# Nanobody variants against holo-[acyl-carrier-protein] synthase

The target is bacterial holo-[acyl-carrier-protein] synthase: MILGIGVDLIDVRRIEGIIFRWQHRFLKRIFTEKEIHHCNNKKNPAQRFATRFAAKHAFAKALFPKGADGIHFQHIEIDQRDERPSVNLWGKVKERADAFGVKNIHLMVSHDGDYAVANVVLEG

The starting nanobody, numbered sequentially along its chain, is: EVQLVESGGGLVQPGGSLRLSCAASGFTFGENIMSWVRQAPGKGLEWIGFIDDPGDTEYNPSLKSLVTISRDNSKNTLYLQMNSLRAEDTATYYCARIDLEILVKEYWGQGTTVTVSS

A model of the two together, with the target as the first chain:
Amino acid sequence: MILGIGVDLIDVRRIEGIIFRWQHRFLKRIFTEKEIHHCNNKKNPAQRFATRFAAKHAFAKALFPKGADGIHFQHIEIDQRDERPSVNLWGKVKERADAFGVKNIHLMVSHDGDYAVANVVLEG
Amino acid sequence: EVQLVESGGGLVQPGGSLRLSCAASGFTFGENIMSWVRQAPGKGLEWIGFIDDPGDTEYNPSLKSLVTISRDNSKNTLYLQMNSLRAEDTATYYCARIDLEILVKEYWGQGTTVTVSS
């Protein structure tokens, strides 16, 4: 049963600008240390961060369709080491997902030019 | 609505000091990361520094000895103290805020102009 759907489209240049202006204060609030290390080891770090940001946003929209003030994005980790990205959850985000009956999290990401898109489907 | 209003700019002599203020409204001050940024005429934006919720600061290394960022949570006001001002410090100074909740949003003031000249 589909419990929620979320999509997010992000301009990579927006994320690049935020990283330039806010640096580690932005990165450490939004991304896990694992994600920061992984993205910074890539040819285009801003694009990698933007993709994960879109994925976290799409996930949050799927789980909290009326908005979710107080969510910590660090509690939503995107693990894209192999061909099938996965989502690791902690804290109140994990509690909400469990309470909502989420069994499977389907995530797809893509990028073209200056844009990244993520789609999340929550399945119970 | 979120509003950031800078003030305290003006003409100052080389070697002088100036304190800029950023009055914040429309949100709870102290749960946010705030910063000062400047733009000299015809130049790009230059980051000055940040202050976070505990009050920890981080500065652009090239400006670290010349500036101090502070805040007064009871007045919802961010400050930039600048010392030993030089002509190259002539710029429009902006305060900025980033909301790092679910929808990351940036807010900018309209800026206050500092001119360092004899």

All structures and outcomes here are computed predictions, untested by experiment.

1. As long as aspartate 56 to asparagine is included, the binder is predicted to track the parent, here the starting design, closely. This CDR2 position only grazes target Arg25 before and after, so its charge probably matters little. Binder Ile102 loses contact with target Phe73 at no apparent cost. The parent stays.

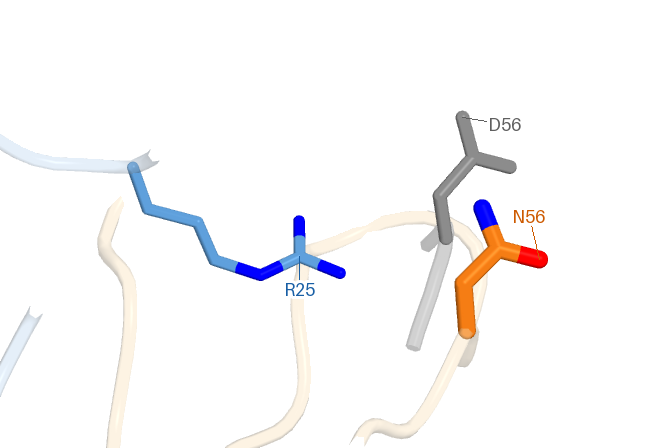
Aspartate 56 to asparagine beside target Arg25, with the old side chain gray, the new one orange and target residues blue. Only one of the repeated predictions is pictured each time, with dashes for its possible hydrogen bonds; the text goes by what most predictions agree on, which may be fewer bonds.

2. For valine 104 to tyrosine, the model expects binding to fall. In CDR3, Val104 rests against target Phe26 and Phe53 and makes a backbone hydrogen bond to target Arg14. The mutant cannot be placed reliably, perhaps because the large ring does not fit there. Valine stays.

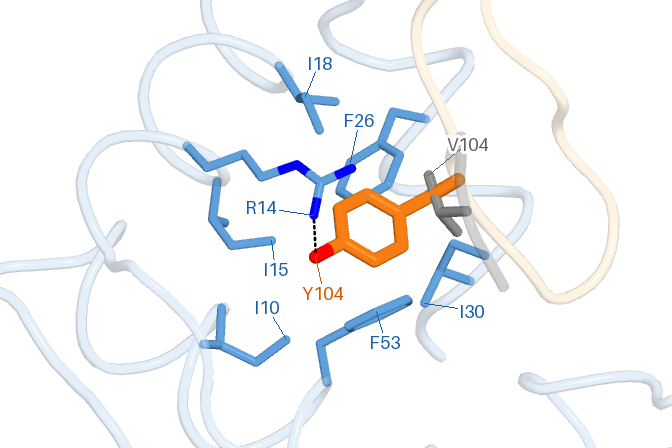
Valine 104 to tyrosine among target Arg14, Ile18, Phe26 and Phe53.

3. Predicted affinity after glutamate 58 to aspartate stands below that of the parent, which is retained. Glu58 of CDR2 forms a salt bridge with target Arg25, whereas the mutant has no dependable pose. Aspartate is one methylene shorter and may hold the same charge in a less suitable place.

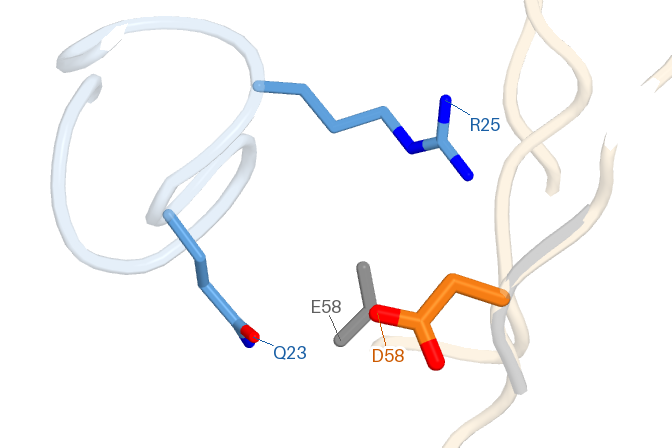
Glutamate 58 to aspartate, laid onto the parent's pose, with target Gln23 and Arg25.

4. It would seem that phenylalanine 50 to asparagine leaves modelled affinity about where it was. The CDR2 ring lies against target Arg21, Trp22 and Arg25, while asparagine keeps only Arg25. Binder Glu58 loses its salt bridge, but binder Ser35 gains a hydrogen bond to the backbone of target Arg21, which may compensate. The swap is not carried forward.

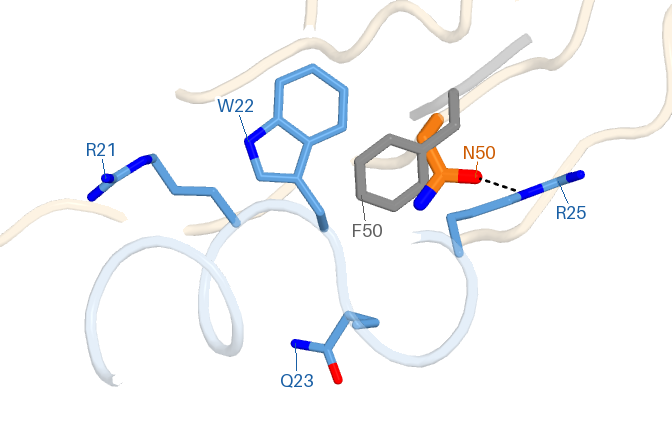
Phenylalanine 50 to asparagine beside target Arg21, Trp22, Gln23 and Arg25.

5. Swap valine 104 to aspartate and the nanobody ends up a weaker predicted binder. Its placement is uncertain, but a carboxylate seems a poor substitute for valine against target Phe26 and Phe53, since shielding a charge from water is costly. The parent stays.

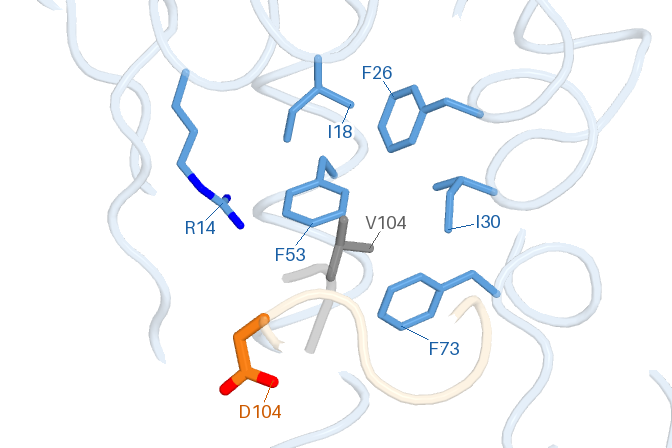
Valine 104 to aspartate, laid onto the parent's pose, with target Arg14, Phe26 and Phe53.

6. As long as glutamate 106 to aspartate is included, the binder is expected to underperform the parent. Glu106 of CDR3 touches target Ile18, pairs with target Arg21 and hydrogen-bonds to target Trp22. No convincing complex emerges for the mutant, possibly because its charge sits awkwardly on the shorter side chain. The swap is dropped.

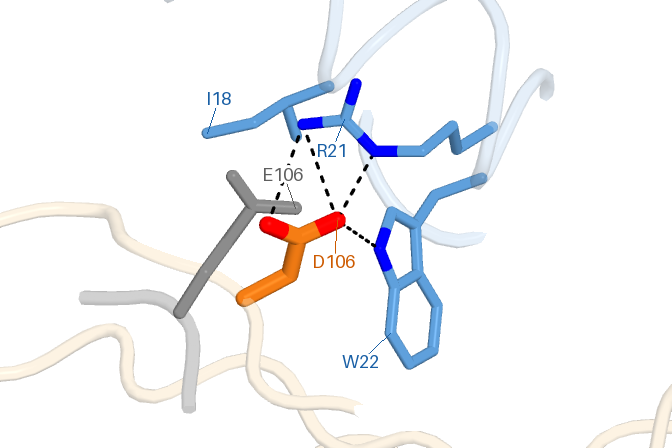
Glutamate 106 to aspartate beside target Ile18, Arg21 and Trp22.

7. For isoleucine 102 to glutamate together with glutamate 106 to glutamine, the model expects binding to rise. In the parent's CDR3, Ile102 contacts target Ala60, Ala68, Ile71 and Phe73, with a backbone hydrogen bond to His57. Glu102 merely brushes target Arg14, and Gln106 gives up target Ile18, Arg21 and Trp22 without finding a lasting partner. The whole binder shifts: its Glu31 gains a backbone hydrogen bond to target Arg29, its Leu100 meets target Trp22, and its Glu101 meets target Ile30. Meanwhile binder Ser35 and Ala96 leave Trp22, and binder Val104 loses its bond to Arg14. The gain may come from this new seating, and neither swap can be credited alone. The double mutant becomes the parent.

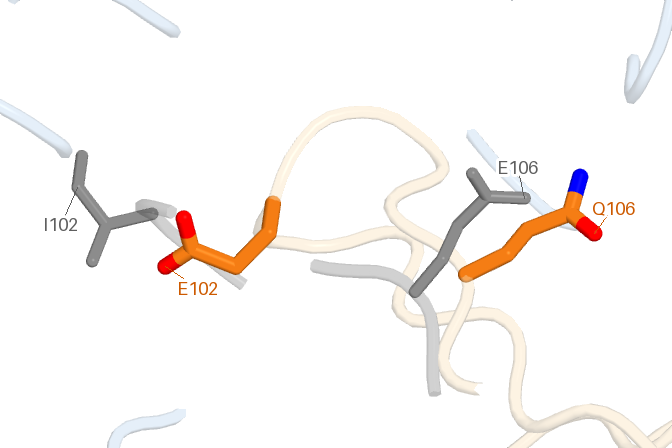
Isoleucine 102 to glutamate and glutamate 106 to glutamine, with the old binder laid onto the new pose.

8. Computed affinity after leucine 100 to lysine stands far below that of the parent. Leu100 of CDR3 nestles against target Trp22, Phe26 and Arg29. The mutant finds no reliable pose, plausibly because it brings a positive charge into an aromatic patch beside an arginine. Leucine stays.

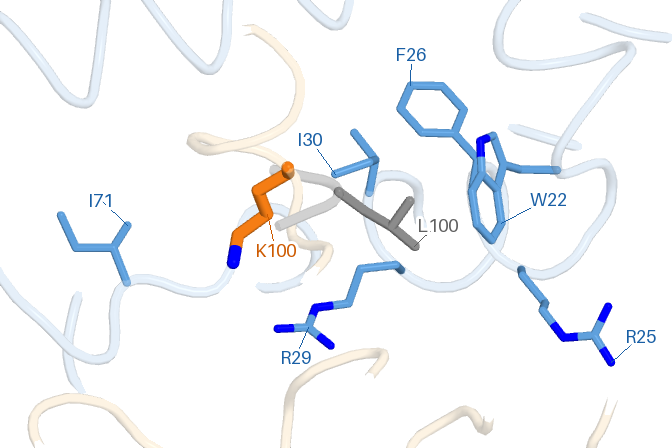
Leucine 100 to lysine, laid onto the parent's pose, with target Trp22, Phe26 and Arg29.

9. It would seem that phenylalanine 50 to arginine leaves predicted affinity much lower. Binder Phe50 now rests on target Trp22 and Arg25, and the mutant's contacts are unresolved. Since an earlier parent tolerates asparagine here, a long cation next to Arg25 is a likelier problem than loss of the ring. The parent stays.

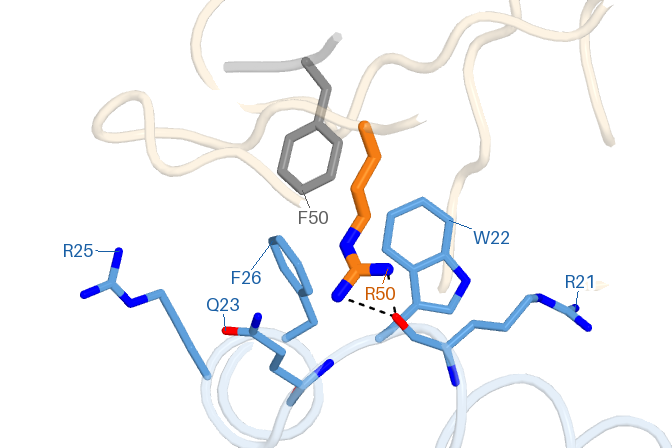
Phenylalanine 50 to arginine near target Arg21, Trp22 and Arg25.

10. Swap leucine 100 to aspartate and the nanobody ends up a far weaker binder in the model. No trustworthy arrangement replaces leucine's packing against target Trp22, Phe26 and Arg29. Charges of both signs fare badly, suggesting that this site needs a nonpolar side chain. The swap is dropped.

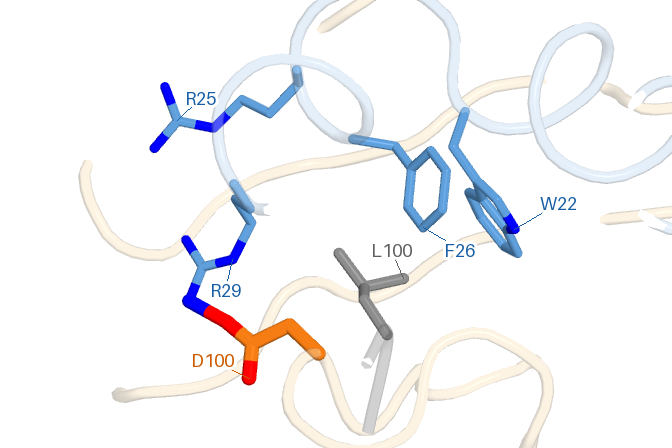
Leucine 100 to aspartate among target Trp22, Arg25, Phe26 and Arg29.

11. As long as glutamate 31 to phenylalanine is included, the binder is predicted to stay close to the parent. This CDR1 residue keeps its backbone hydrogen bond to target Arg29 and adds packing against target Arg29, Gly70 and His72. Binder Thr28 also gains a hydrogen bond to target Asp69. The contacts do not explain why no benefit follows, and glutamate stays.

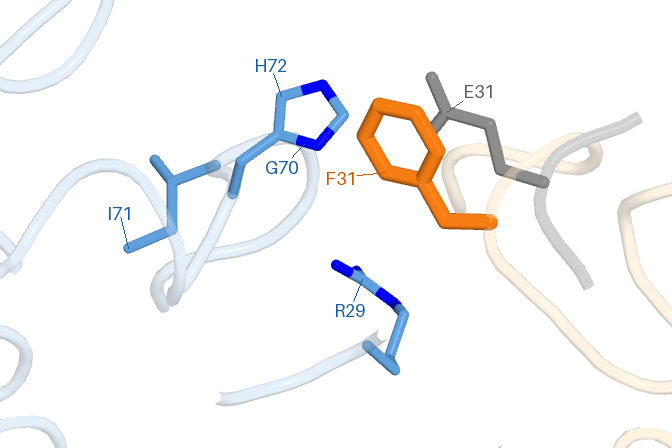
Glutamate 31 to phenylalanine beside target Arg29, Gly70, Ile71 and His72.

12. For leucine 103 to aspartate, the model expects binding to fall sharply. Leu103 of CDR3 sits against target Arg14, Ile18 and Phe53. Aspartate loses Ile18 but forms a salt bridge with Arg14, and binder Glu101 gains a backbone hydrogen bond to target His57. These polar gains apparently cannot pay for placing a charge on a largely hydrophobic surface. Leucine stays.

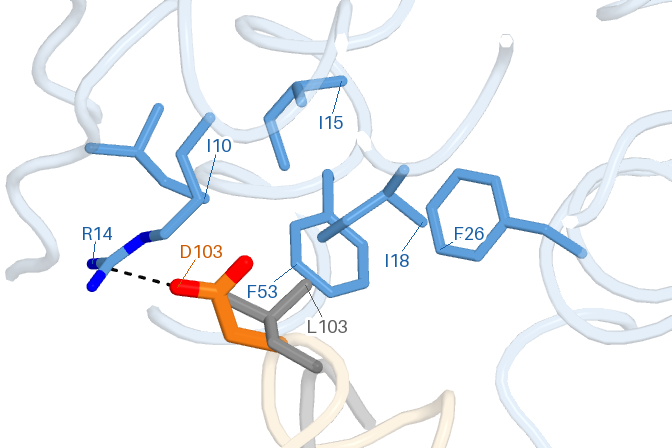
Leucine 103 to aspartate among target Arg14, Ile18, Phe26 and Phe53.

13. Predicted affinity after valine 104 to glycine stands above that of the parent. In the shifted pose, valine contacts target Ile18 and Trp22, while glycine hardly reaches Ile18. Elsewhere, binder Glu31 gains a salt bridge with target Arg29, binder Leu100 meets target Arg25, and binder Glu101 trades a hydrogen bond to the backbone of target Phe73 for a backbone hydrogen bond to target His57. A smaller, more flexible residue may let CDR3 settle better. This mutant becomes the parent.

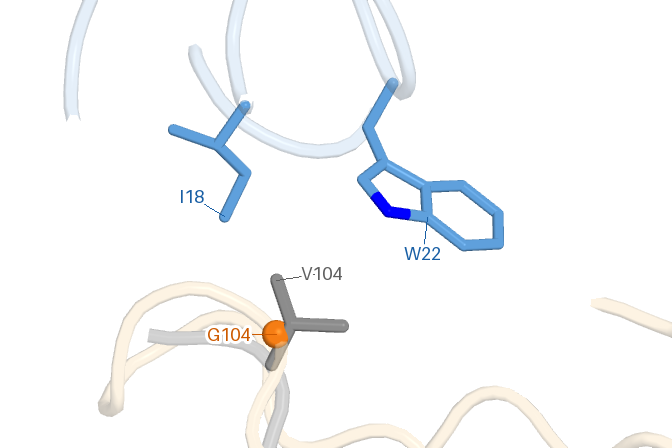
Valine 104 to glycine beside target Ile18 and Trp22.

14. It would seem that leucine 100 to phenylalanine leaves computed affinity essentially unchanged. The ring keeps leucine's contacts with target Trp22, Arg25, Phe26 and Arg29 and adds Ile30, consistent with a nonpolar site. Binder Thr28 gains hydrogen bonds to target Asp69, and binder Glu31 meets target His72 but loses its salt bridge. Binder Glu101 loses its packing against target Arg29 and its bond to target His57. Gains and losses appear to cancel, and the parent stays.

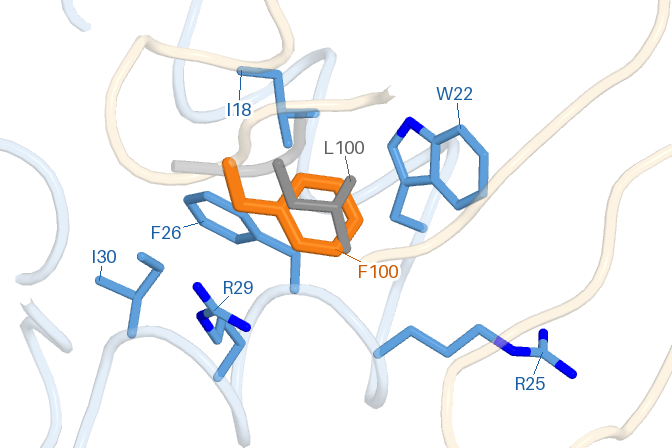
Leucine 100 to phenylalanine among target Trp22, Arg25, Phe26, Arg29 and Ile30.

15. Swap asparagine 32 to tyrosine and the nanobody ends up a stronger predicted binder. Asn32 of CDR1 has no consistent partner, whereas tyrosine lies against target Arg29, and aromatic rings often pair well with arginine. Binder Arg97 also gains a salt bridge with target Asp69. Together these probably outweigh binder Asp99 approaching the like-charged Asp69 and binder Glu31 losing its salt bridge. This mutant becomes the parent.

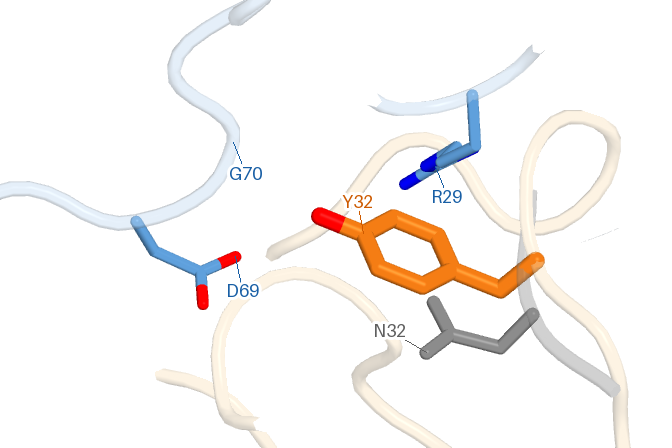
Asparagine 32 to tyrosine beside target Arg29, Asp69 and Gly70.

16. As long as glutamate 31 to threonine is included, the binder is expected to underperform the parent. Threonine keeps the backbone hydrogen bond to target Arg29 but loses glutamate's hydrogen bond to target His72. It may be too short, as both glutamate and phenylalanine can reach that histidine. Binder Asp99 no longer sits close to target Asp69, but that relief seems insufficient. Glutamate stays.

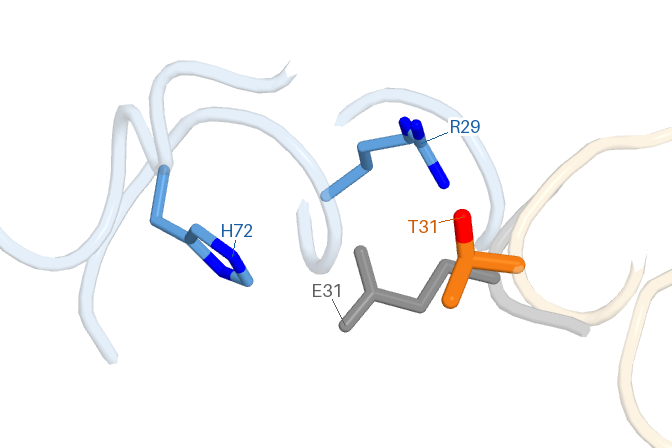
Glutamate 31 to threonine beside target Arg29 and His72.

The best design carries Tyr32, Glu102, Gly104 and Gln106, has a confidently modelled interface, and is predicted to bind far better than the start: EVQLVESGGGLVQPGGSLRLSCAASGFTFGEYIMSWVRQAPGKGLEWIGFIDDPGDTEYNPSLKSLVTISRDNSKNTLYLQMNSLRAEDTATYYCARIDLEELGKQYWGQGTTVTVSS

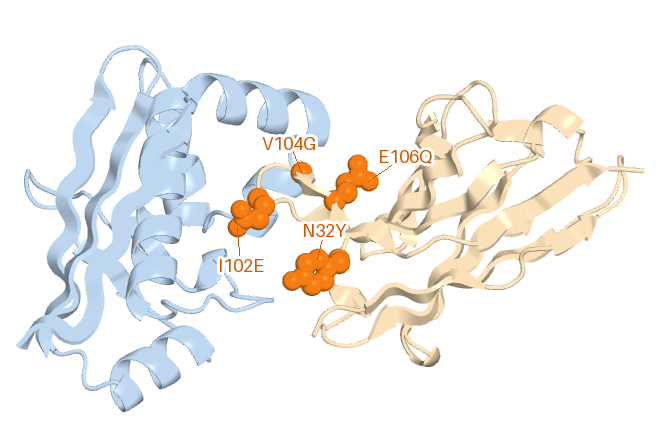
The final complex, with the target pale blue, the binder pale orange and side chains that differ from the start as orange spheres.

The predictions favor a hydrophobic core supplied by CDR3. Binder Leu100 covers target Trp22, Arg25, Phe26 and Arg29, with phenylalanine about as suitable, and binder Leu103 covers target Arg14, Ile18, Phe26 and Phe53. Binder Ile33, Phe50 and Ile98 add packing around Trp22.

Around that core, they favor partners for the target's charged residues: binder Asp52 and Glu58 for Arg25, binder Glu101 and an aromatic Tyr32 for Arg29, and binder Arg97 for Asp69. Binder position 31 seems to need enough length to reach target His72, and glycine is preferred to valine at binder position 104. Glu102 and Gln106 are supported only as a pair.

On the binder, the predictions argue against either charge at 100, aspartate at 103 and arginine at 50, and, in the starting pose, against tyrosine or aspartate at 104 and shortened acids at 58 or 106. Added contacts alone do not assure a predicted gain, least of all when a salt bridge comes at the expense of hydrophobic packing.